A nanobody against an Arm DNA-binding domain

This site on the Arm DNA-binding domain-containing protein from Apibacter mensalis posed a problem of mixed chemistry. Its strands and loops were crowded with arginines and lysines, yet isoleucine and phenylalanine lay among them. A binder had to accommodate positive charge while covering nonpolar surface close by.

Target sequence: MDNLSLRFVYDRRNEIAKGKSVAHLHIEVRQNKTINRIFINTYIKLKPSEYSDKNGFTCKNHPNAAAITAKAHHIFIEVEEFVLSDNYRALEDVKNWDKDETLIHSIFV

Starting nanobody: QVQLVESGGGSVQPGGSLRLSCVVSGYTSRILAMGWFRQVPGKGLEWVSGIERSDGYTYYADSVKGRFTISQDNAKNTVYLQMNSLKPEDTAMYYCAAIFDNEDSDIPTTYWGKGTQVTVSS

The two are predicted to dock like this:
């Protein structure tokens, strides 16, 4: 979008290597012309066998795979809509993608 | 916990070349990307180039594309900037930066070096 790239990232915290059975799915929001980026937690946790990068992210081998896939992509679209909105001014604002505009401004006072 | 040390700056004539190095020490396993920024006195910081740690994908500002090449040696935790066809407008203090993924935060930490001067005199 406006010089930003979004993508799903699985297990950025190396939880599986640390002995956890599940790991978090995040969205990485990166500035296209710099190394700067921020992560958005989806709060979706998956086993390695339940994650695939098909279509950016697809859940597999789970009773609710279709619903989980849809939820992840819904969050992705909401973050995309935020970065196109008047509430986006800088990369750090993306952490507030789901919050009231008034609250966003009070965080930076 | 992460320290960056730049080297390789100096003075050259227009058209000359320099190679900058940035050595990273400390807890380097969580570095996502590294890059170079530059600053002319009295002006803002300008992004120059970056490299993704995991796959080596490279980025360049339009002003340096085709003249500068960023590379990395992950075994030595070092990033290089090969600067060719240098111009007087490339004169600046050059800073190395590293984007560090904190496990407990969704906002990465940026670590900066102290800078190395590049001067291109006509």
């Amino acid at each position: 979008m406006d010089n930003l790239s979004l993508r799903f990232v699985y297990d950025r915290r190396n939880e599986i290597a640390k002995g956890k059975s599940v790991a978090h799915l995040h969205i990485e929001v990166r500035q296209n012309k710099t190394i700067n980026r921020i992560f958005i937690n989806t709060y979706i946790k998956l086993k390695p066998s339940e994650y695939s990068d098909k279509n950016g992210f697809t859940c597999k081998n789970h009773p609710n795979a279709a619903a989980i896939t849809a939820k992840a992509h819904h969050i992705f679209i909401e973050v995309e809509e935020f970065v196109l909105s008047d509430n986006y001014r800088a990369l750090e604002d993306v952490k507030n993608w789901d919050k009231d505009e008034t609250l966003i401004h009070s965080i930076f006072v | 916990q992460v320290q960056l040390v730049e080297s390789g700056g100096g003075s050259v004539q227009p058209g000359g070349s320099l190679r900058l190095s940035c050595v990273v020490s400390g807890y380097t396993s969580r570095i996502l990307a590294m890059g170079w920024f530059r600053q002319v006195p009295g002006k803002g910081l300008e992004w120059v180039s970056g490299i993704e740690r995991s796959d080596g994908y490279t980025y360049y500002a339009d002003s340096v594309k085709g003249r500068f090449t960023i590379s990395q040696d992950n075994a030595k935790n070092t990033v290089y900037l090969q600067m060719n066809s240098l111009k007087p407008e490339d004169t600046a203090m050059y800073y190395c930066a590293a984007i560090f993924d904190n496990e407990d935060s969704d906002i990465p930490t940026t670590y900066w070096g102290k800078g190395t001067q590049v001067t291109v005199s006509s």

All structures and binding outcomes described here were computed, and none was measured. Residues are numbered sequentially along each chain, not by an antibody scheme, and belong to the binder unless assigned to the target. Each step was compared with the reference, the best design up to that point.

Step 1. Glu52→Phe replaced a CDR2 carboxylate that formed a salt bridge with target Arg37. The modelled interface deteriorated sharply, and no reliable pose emerged. An aromatic ring cannot supply the negative charge, so losing the ion pair was a plausible cause, though added bulk may have contributed.

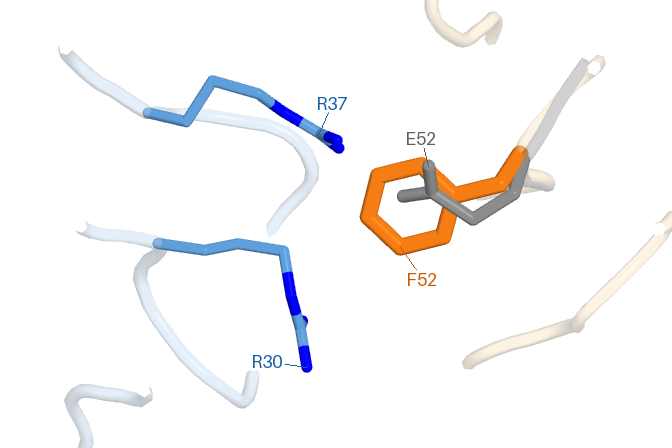
Glu52→Phe overlaid on the earlier pose near target Arg30 and Arg37, with the old side chain gray, the new one orange and target residues blue. Dashes in these pictures mark polar contacts in a single prediction; the discussion ignores those that don't recur across predictions.

Step 2. Ile99→Leu and Pro108→Ala altered two CDR3 residues, the first resting on target Ile35 and the second on target Arg37 and Phe39. A large deterioration followed, with the model unable to place the binder confidently. Either substitution could have disturbed nonpolar packing, and this step did not separate them.

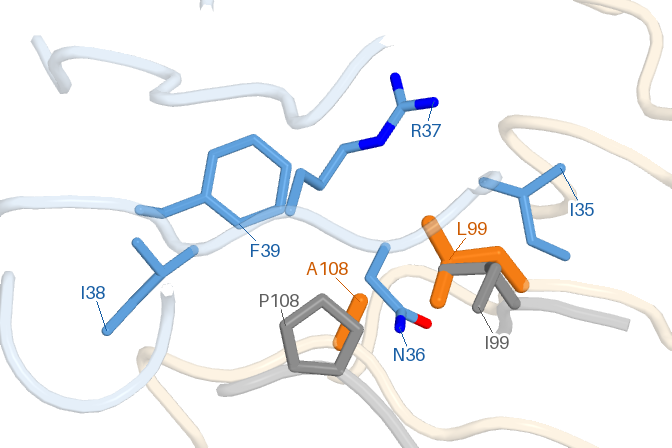
Ile99→Leu and Pro108→Ala with target Ile35, Arg37 and Phe39.

Step 3. Arg30→Tyr exchanged a CDR1 residue that hydrogen-bonded to the backbone of target Arg12. The modelled interface held level, and the reference stayed. The tyrosine only grazed target Lys18, while Ile99 picked up contact with target Asn36. The original hydrogen bond appeared dispensable.

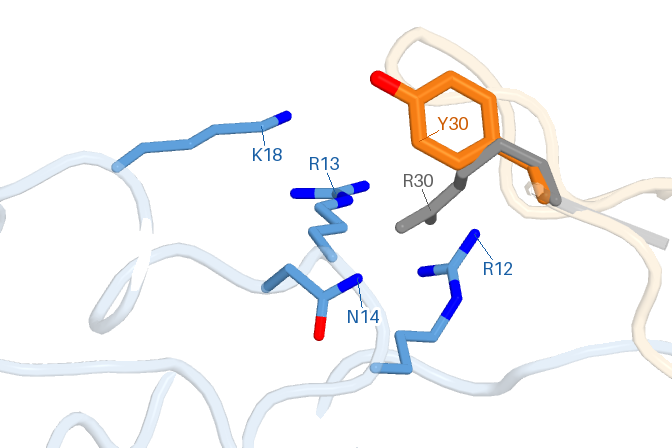
Arg30→Tyr beside target Arg12, Arg13, Asn14 and Lys18.

Step 4. Gly50→Ile added a branched side chain in CDR2, where glycine had scarcely reached target Ile35. The modelled interface improved, and this design became the reference. Ile50 lay against target Lys33, Thr34 and Ile35, although Trp47 gave up its contact with that threonine. The isoleucine probably filled space that glycine had left open against the target loop.

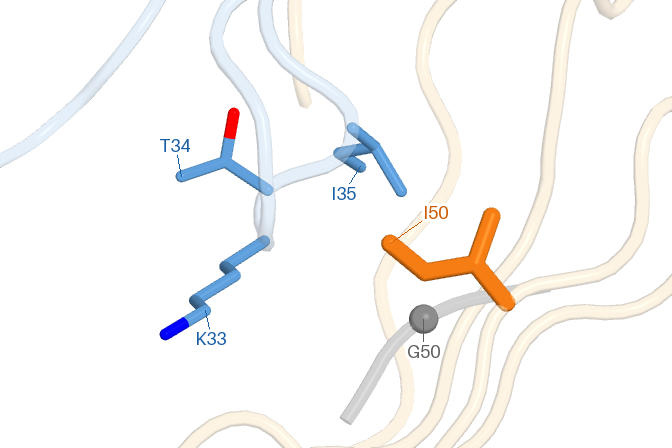
Gly50→Ile with target Lys33, Thr34 and Ile35.

Step 5. Arg30→His came with Asp101→Tyr. The arginine had packed on target Arg12 and hydrogen-bonded to its backbone and to target Asn14, while the CDR3 aspartate had paired with the same target arginine. The modelled interface deteriorated badly, leaving no dependable pose. Since position 30 had tolerated tyrosine, the lost salt bridge was the stronger suspect, but neither substitution was tested alone.

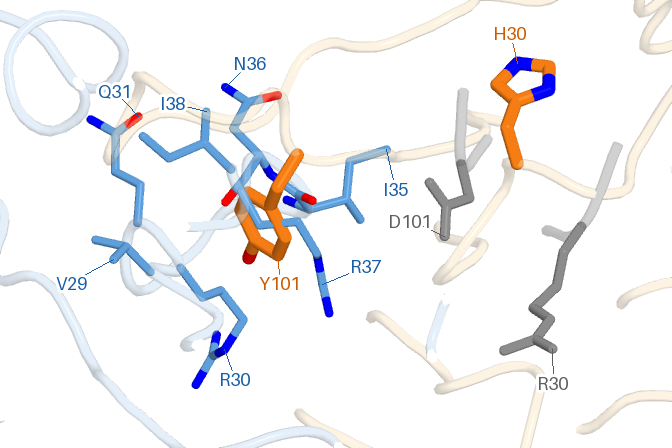
Arg30→His and Asp101→Tyr overlaid on the earlier pose, with target residues including Arg30, Ile35 and Arg37.

Step 6. Arg30→Ser shortened the side chain lying against target Arg12 and Asn14, and Thr110→Ser trimmed a CDR3 residue that brushed target Ile35 and Asn36. Together they improved the modelled interface, and both were carried forward in the new reference. Ser30 just reached target Asn14, Ser110 just reached target Ile35, and framework Phe37 gained packing on target Thr34. These light contacts explained little, and neither serine could be credited individually.

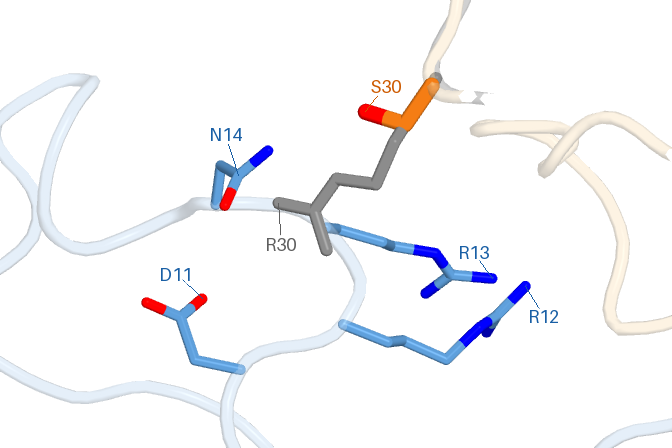
Arg30→Ser near target Asp11, Arg12, Arg13 and Asn14.

Step 7. Asp106→Asn neutralized a CDR3 residue that formed salt bridges with target Arg12 and Arg13, packed on target Phe39 and shared a backbone hydrogen bond with it. The modelled interface was essentially unchanged, so aspartate stayed. Asparagine kept both phenylalanine contacts and hydrogen-bonded to target Arg12. Shape and hydrogen bonding seemed to matter more here than charge.

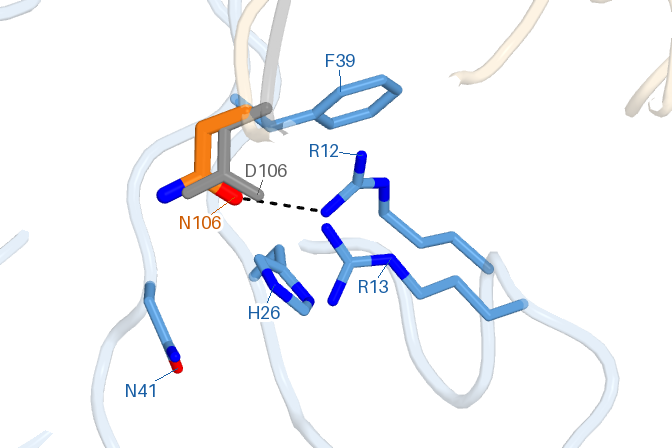
Asp106→Asn with target Arg12, Arg13 and Phe39.

Step 8. Ile99→Thr put a smaller, more polar residue where isoleucine had covered target Ile35 and Asn36. The modelled interface neither improved nor deteriorated appreciably, and the substitution was not kept. Threonine retained the packing on target Ile35, while the backbones of Asn102 and Ser105 gained hydrogen bonds to target Arg13. Its branched shape may have preserved enough of the fit.

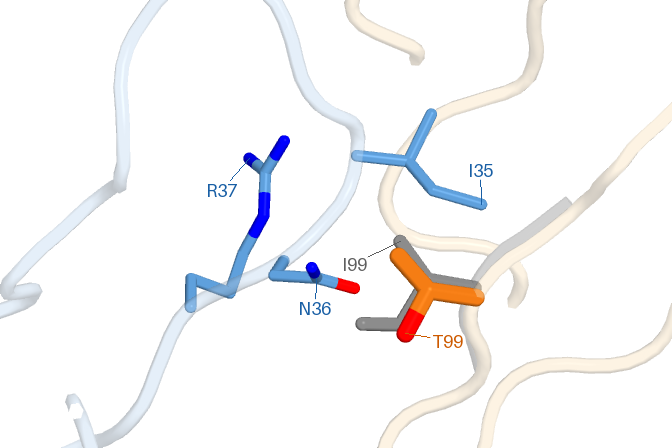
Ile99→Thr beside target Ile35, Asn36 and Arg37.

Step 9. Glu52→Asp shortened the acid that paired with target Arg37 but also sat near the like charge of target Glu28. The modelled interface came out about the same, and the reference stood. Aspartate bridged target Arg30 and Arg37, Ser54 hydrogen-bonded to target Arg7 and Glu28, and Asp55 packed on that last arginine. The extra contacts brought no clear gain, suggesting that either acid met the need.

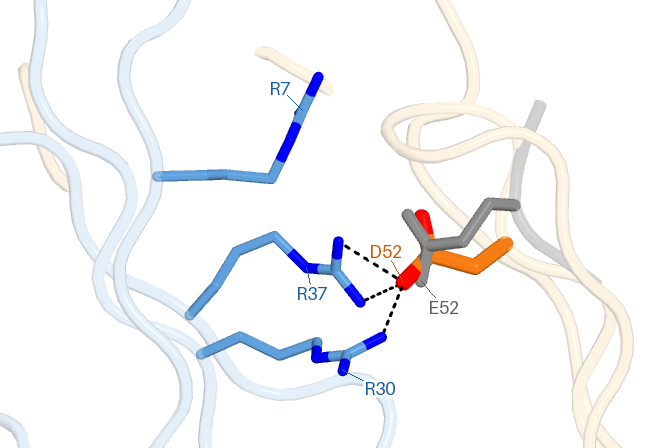
Glu52→Asp among target Arg7, Arg30 and Arg37.

Step 10. Tyr59→Phe removed a CDR2 hydroxyl from a residue hydrogen-bonded to target Arg30, and Pro108→Ser replaced the ring resting on target Arg37 and Phe39. The result was a steep deterioration of the modelled interface, without a convincing pose. Proline loss was shared with step 2, but the missing hydrogen bond could also have mattered.

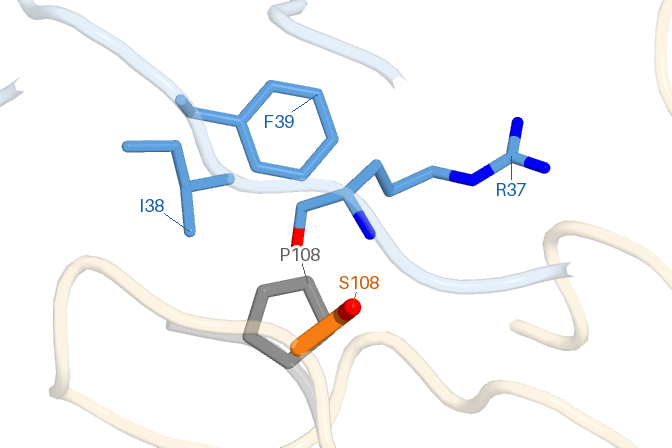
Pro108→Ser overlaid on the earlier pose at target Arg37, Ile38 and Phe39.

Step 11. Glu52→Gln neutralized the partner of target Arg37, while Ile107→Asp charged a CDR3 residue that leaned on target Lys95. The modelled interface deteriorated. Asp107 formed a salt bridge with that lysine, and Gln52 packed on target Arg30 and hydrogen-bonded to target Arg37 and the backbone of target Gln31, Asn32 and Thr34. Ser54 and Asp55 also engaged target Arg30, but Tyr59 lost its bond there, Phe37 left target Thr34, and Ile50 left target Ile35. The new polar contacts apparently failed to offset the lost ion pair and packing, though responsibility could not be divided.

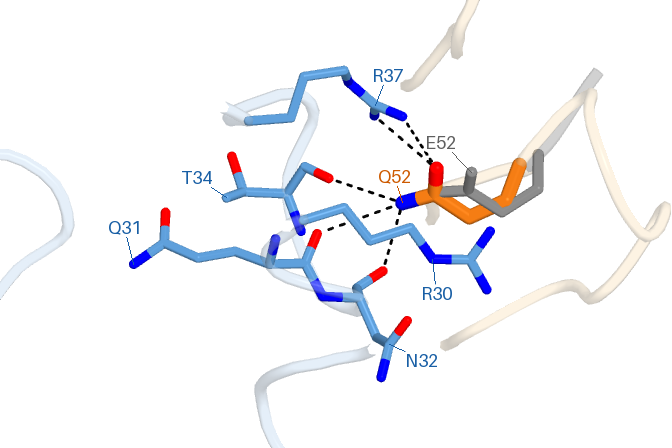
Glu52→Gln, with the earlier binder overlaid on the new pose, near target Arg30, Gln31, Asn32, Thr34 and Arg37.

Step 12. Ile107→Tyr enlarged the residue lying on target Lys95. The modelled interface stayed comparable, and isoleucine remained in the reference. Tyrosine spread across target Ile38, Glu92 and Lys95, and Asp101 gained packing on target Phe39. There seemed to be room for a ring but little reward for it.

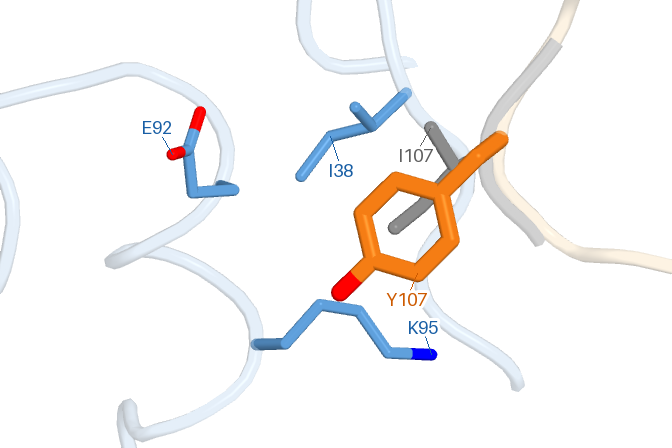
Ile107→Tyr with target Ile38, Glu92 and Lys95.

Step 13. Glu52→Gln again removed the charge facing target Arg37, this time with Asn102→Leu at a CDR3 position that hardly touched target Arg12. The modelled interface deteriorated markedly. Gln52 packed on target Arg30 and hydrogen-bonded to target Arg37, while Leu102 found no stable partner. Tyr59 reached target Asn32, but Phe37 lost target Thr34 and Ile35, and Ile99 lost target Asn36. Both glutamine designs thus shed loop packing, hinting that the salt bridge helped seat the binder, although glutamine was never tried alone.

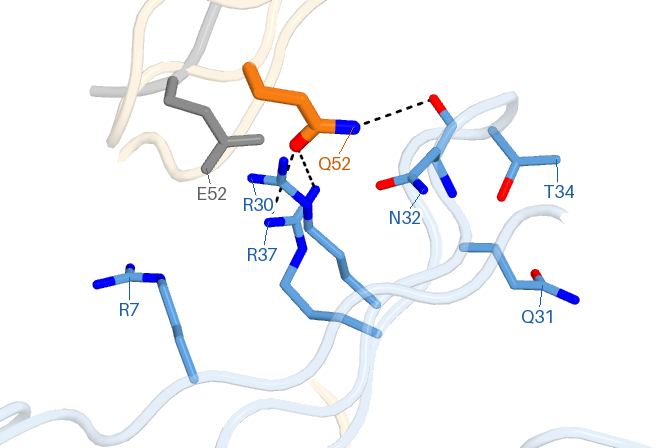
Glu52→Gln with target residues including Arg30, Asn32, Thr34 and Arg37.

Step 14. Ile50→Leu reshaped the side chain covering target Lys33, Thr34 and Ile35, and Ser105→Trp enlarged a CDR3 residue whose backbone bonded to target Arg12. The modelled interface deteriorated greatly, and the pose became uncertain. Altered branching or crowding by tryptophan could each have been responsible.

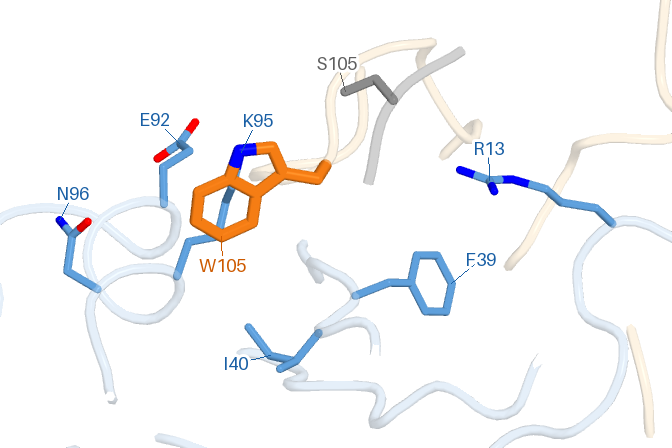
Ser105→Trp overlaid on the earlier pose near target Arg13, Phe39, Glu92 and Lys95.

Step 15. Pro108→Ala, by itself, removed the ring packed against target Arg37 and Phe39. This sufficed for a large deterioration in the modelled interface. Alanine still touched target Arg37 and added a backbone hydrogen bond to it, but no longer packed on target Phe39. Asp101 gained contact with that phenylalanine, while Ile50 lost target Lys33. Proline probably supplied both packing and loop rigidity, and its loss could account for steps 2 and 10 as well.

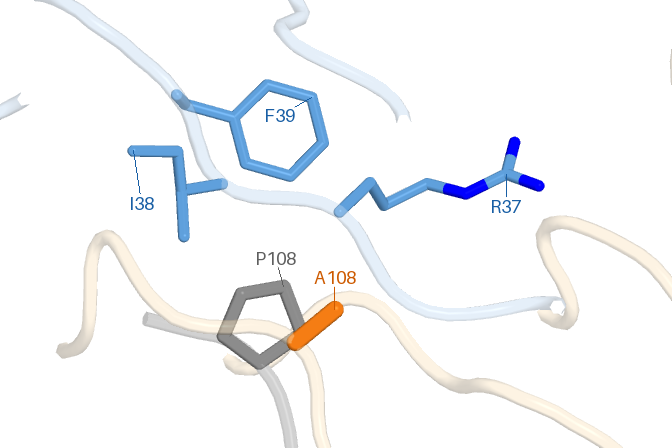
Pro108→Ala beside target Arg37, Ile38 and Phe39.

Step 16. Ile50→Leu and Glu52→Leu changed both the packing on target Lys33, Thr34 and Ile35 and the residue paired with target Arg37. The modelled interface deteriorated severely, with no trustworthy pose. This matched the other uncharged replacements at position 52, leaving the effect of Leu50 unresolved.

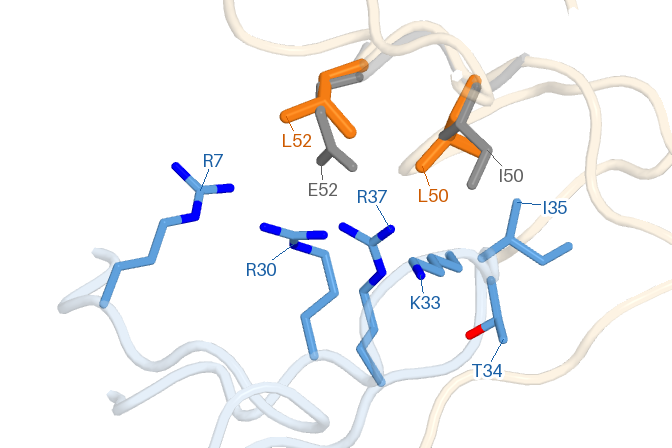
Ile50→Leu and Glu52→Leu overlaid on the earlier pose with target Arg30, Lys33, Thr34, Ile35 and Arg37.

Step 17. Ala33→Glu in CDR1 and Ala98→Leu in CDR3 enlarged two residues facing target Ile35, which the first packed against and the second only skimmed. The modelled interface deteriorated heavily, and the binder could not be placed with confidence. Crowding, or a charge forced against a hydrophobic side chain, was a reasonable but untested explanation.

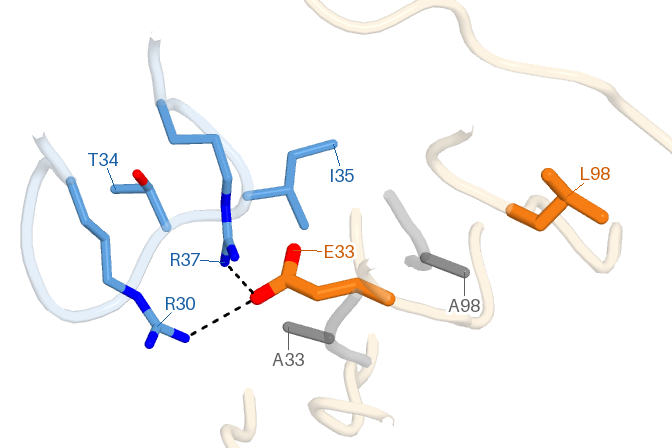
Ala33→Glu and Ala98→Leu with target Arg30, Thr34, Ile35 and Arg37.

The best design was the reference from step 6, carrying Arg30→Ser, Gly50→Ile and Thr110→Ser. Its modelled interface was much improved over the start, though predicted with only moderate confidence.

Final nanobody: QVQLVESGGGSVQPGGSLRLSCVVSGYTSSILAMGWFRQVPGKGLEWVSIIERSDGYTYYADSVKGRFTISQDNAKNTVYLQMNSLKPEDTAMYYCAAIFDNEDSDIPTSYWGKGTQVTVSS

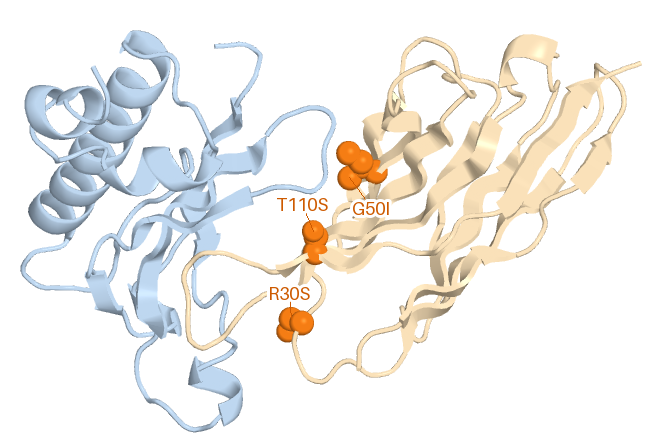
The final complex, with the target pale blue, the binder pale orange and side chains that differ from the start as orange spheres.

The predictions favored close nonpolar packing on the target loop from Lys33 to Ile35, supplied by Ile50 together with Ala33, Phe37, Trp47 and Ile99. They also favored an acid at position 52, either glutamate or aspartate, opposite target Arg37, and proline at 108, which joined Leu32 on target Arg37 and Phe39. Asp101, Glu103 and Asp106 met the basic patch of target Arg12, Arg13 and Lys18, although asparagine served about as well at 106. Serines at 30 and 110 were favored as a pair, while threonine at 99 and tyrosine at 107 were tolerated.

The predictions argued most clearly against replacing Pro108 or removing the charge at position 52. On the weaker evidence of paired substitutions, they also discouraged enlarging Ala33, Ala98 or Ser105 and replacing Asp101. Additional contacts did not by themselves make a better modelled interface.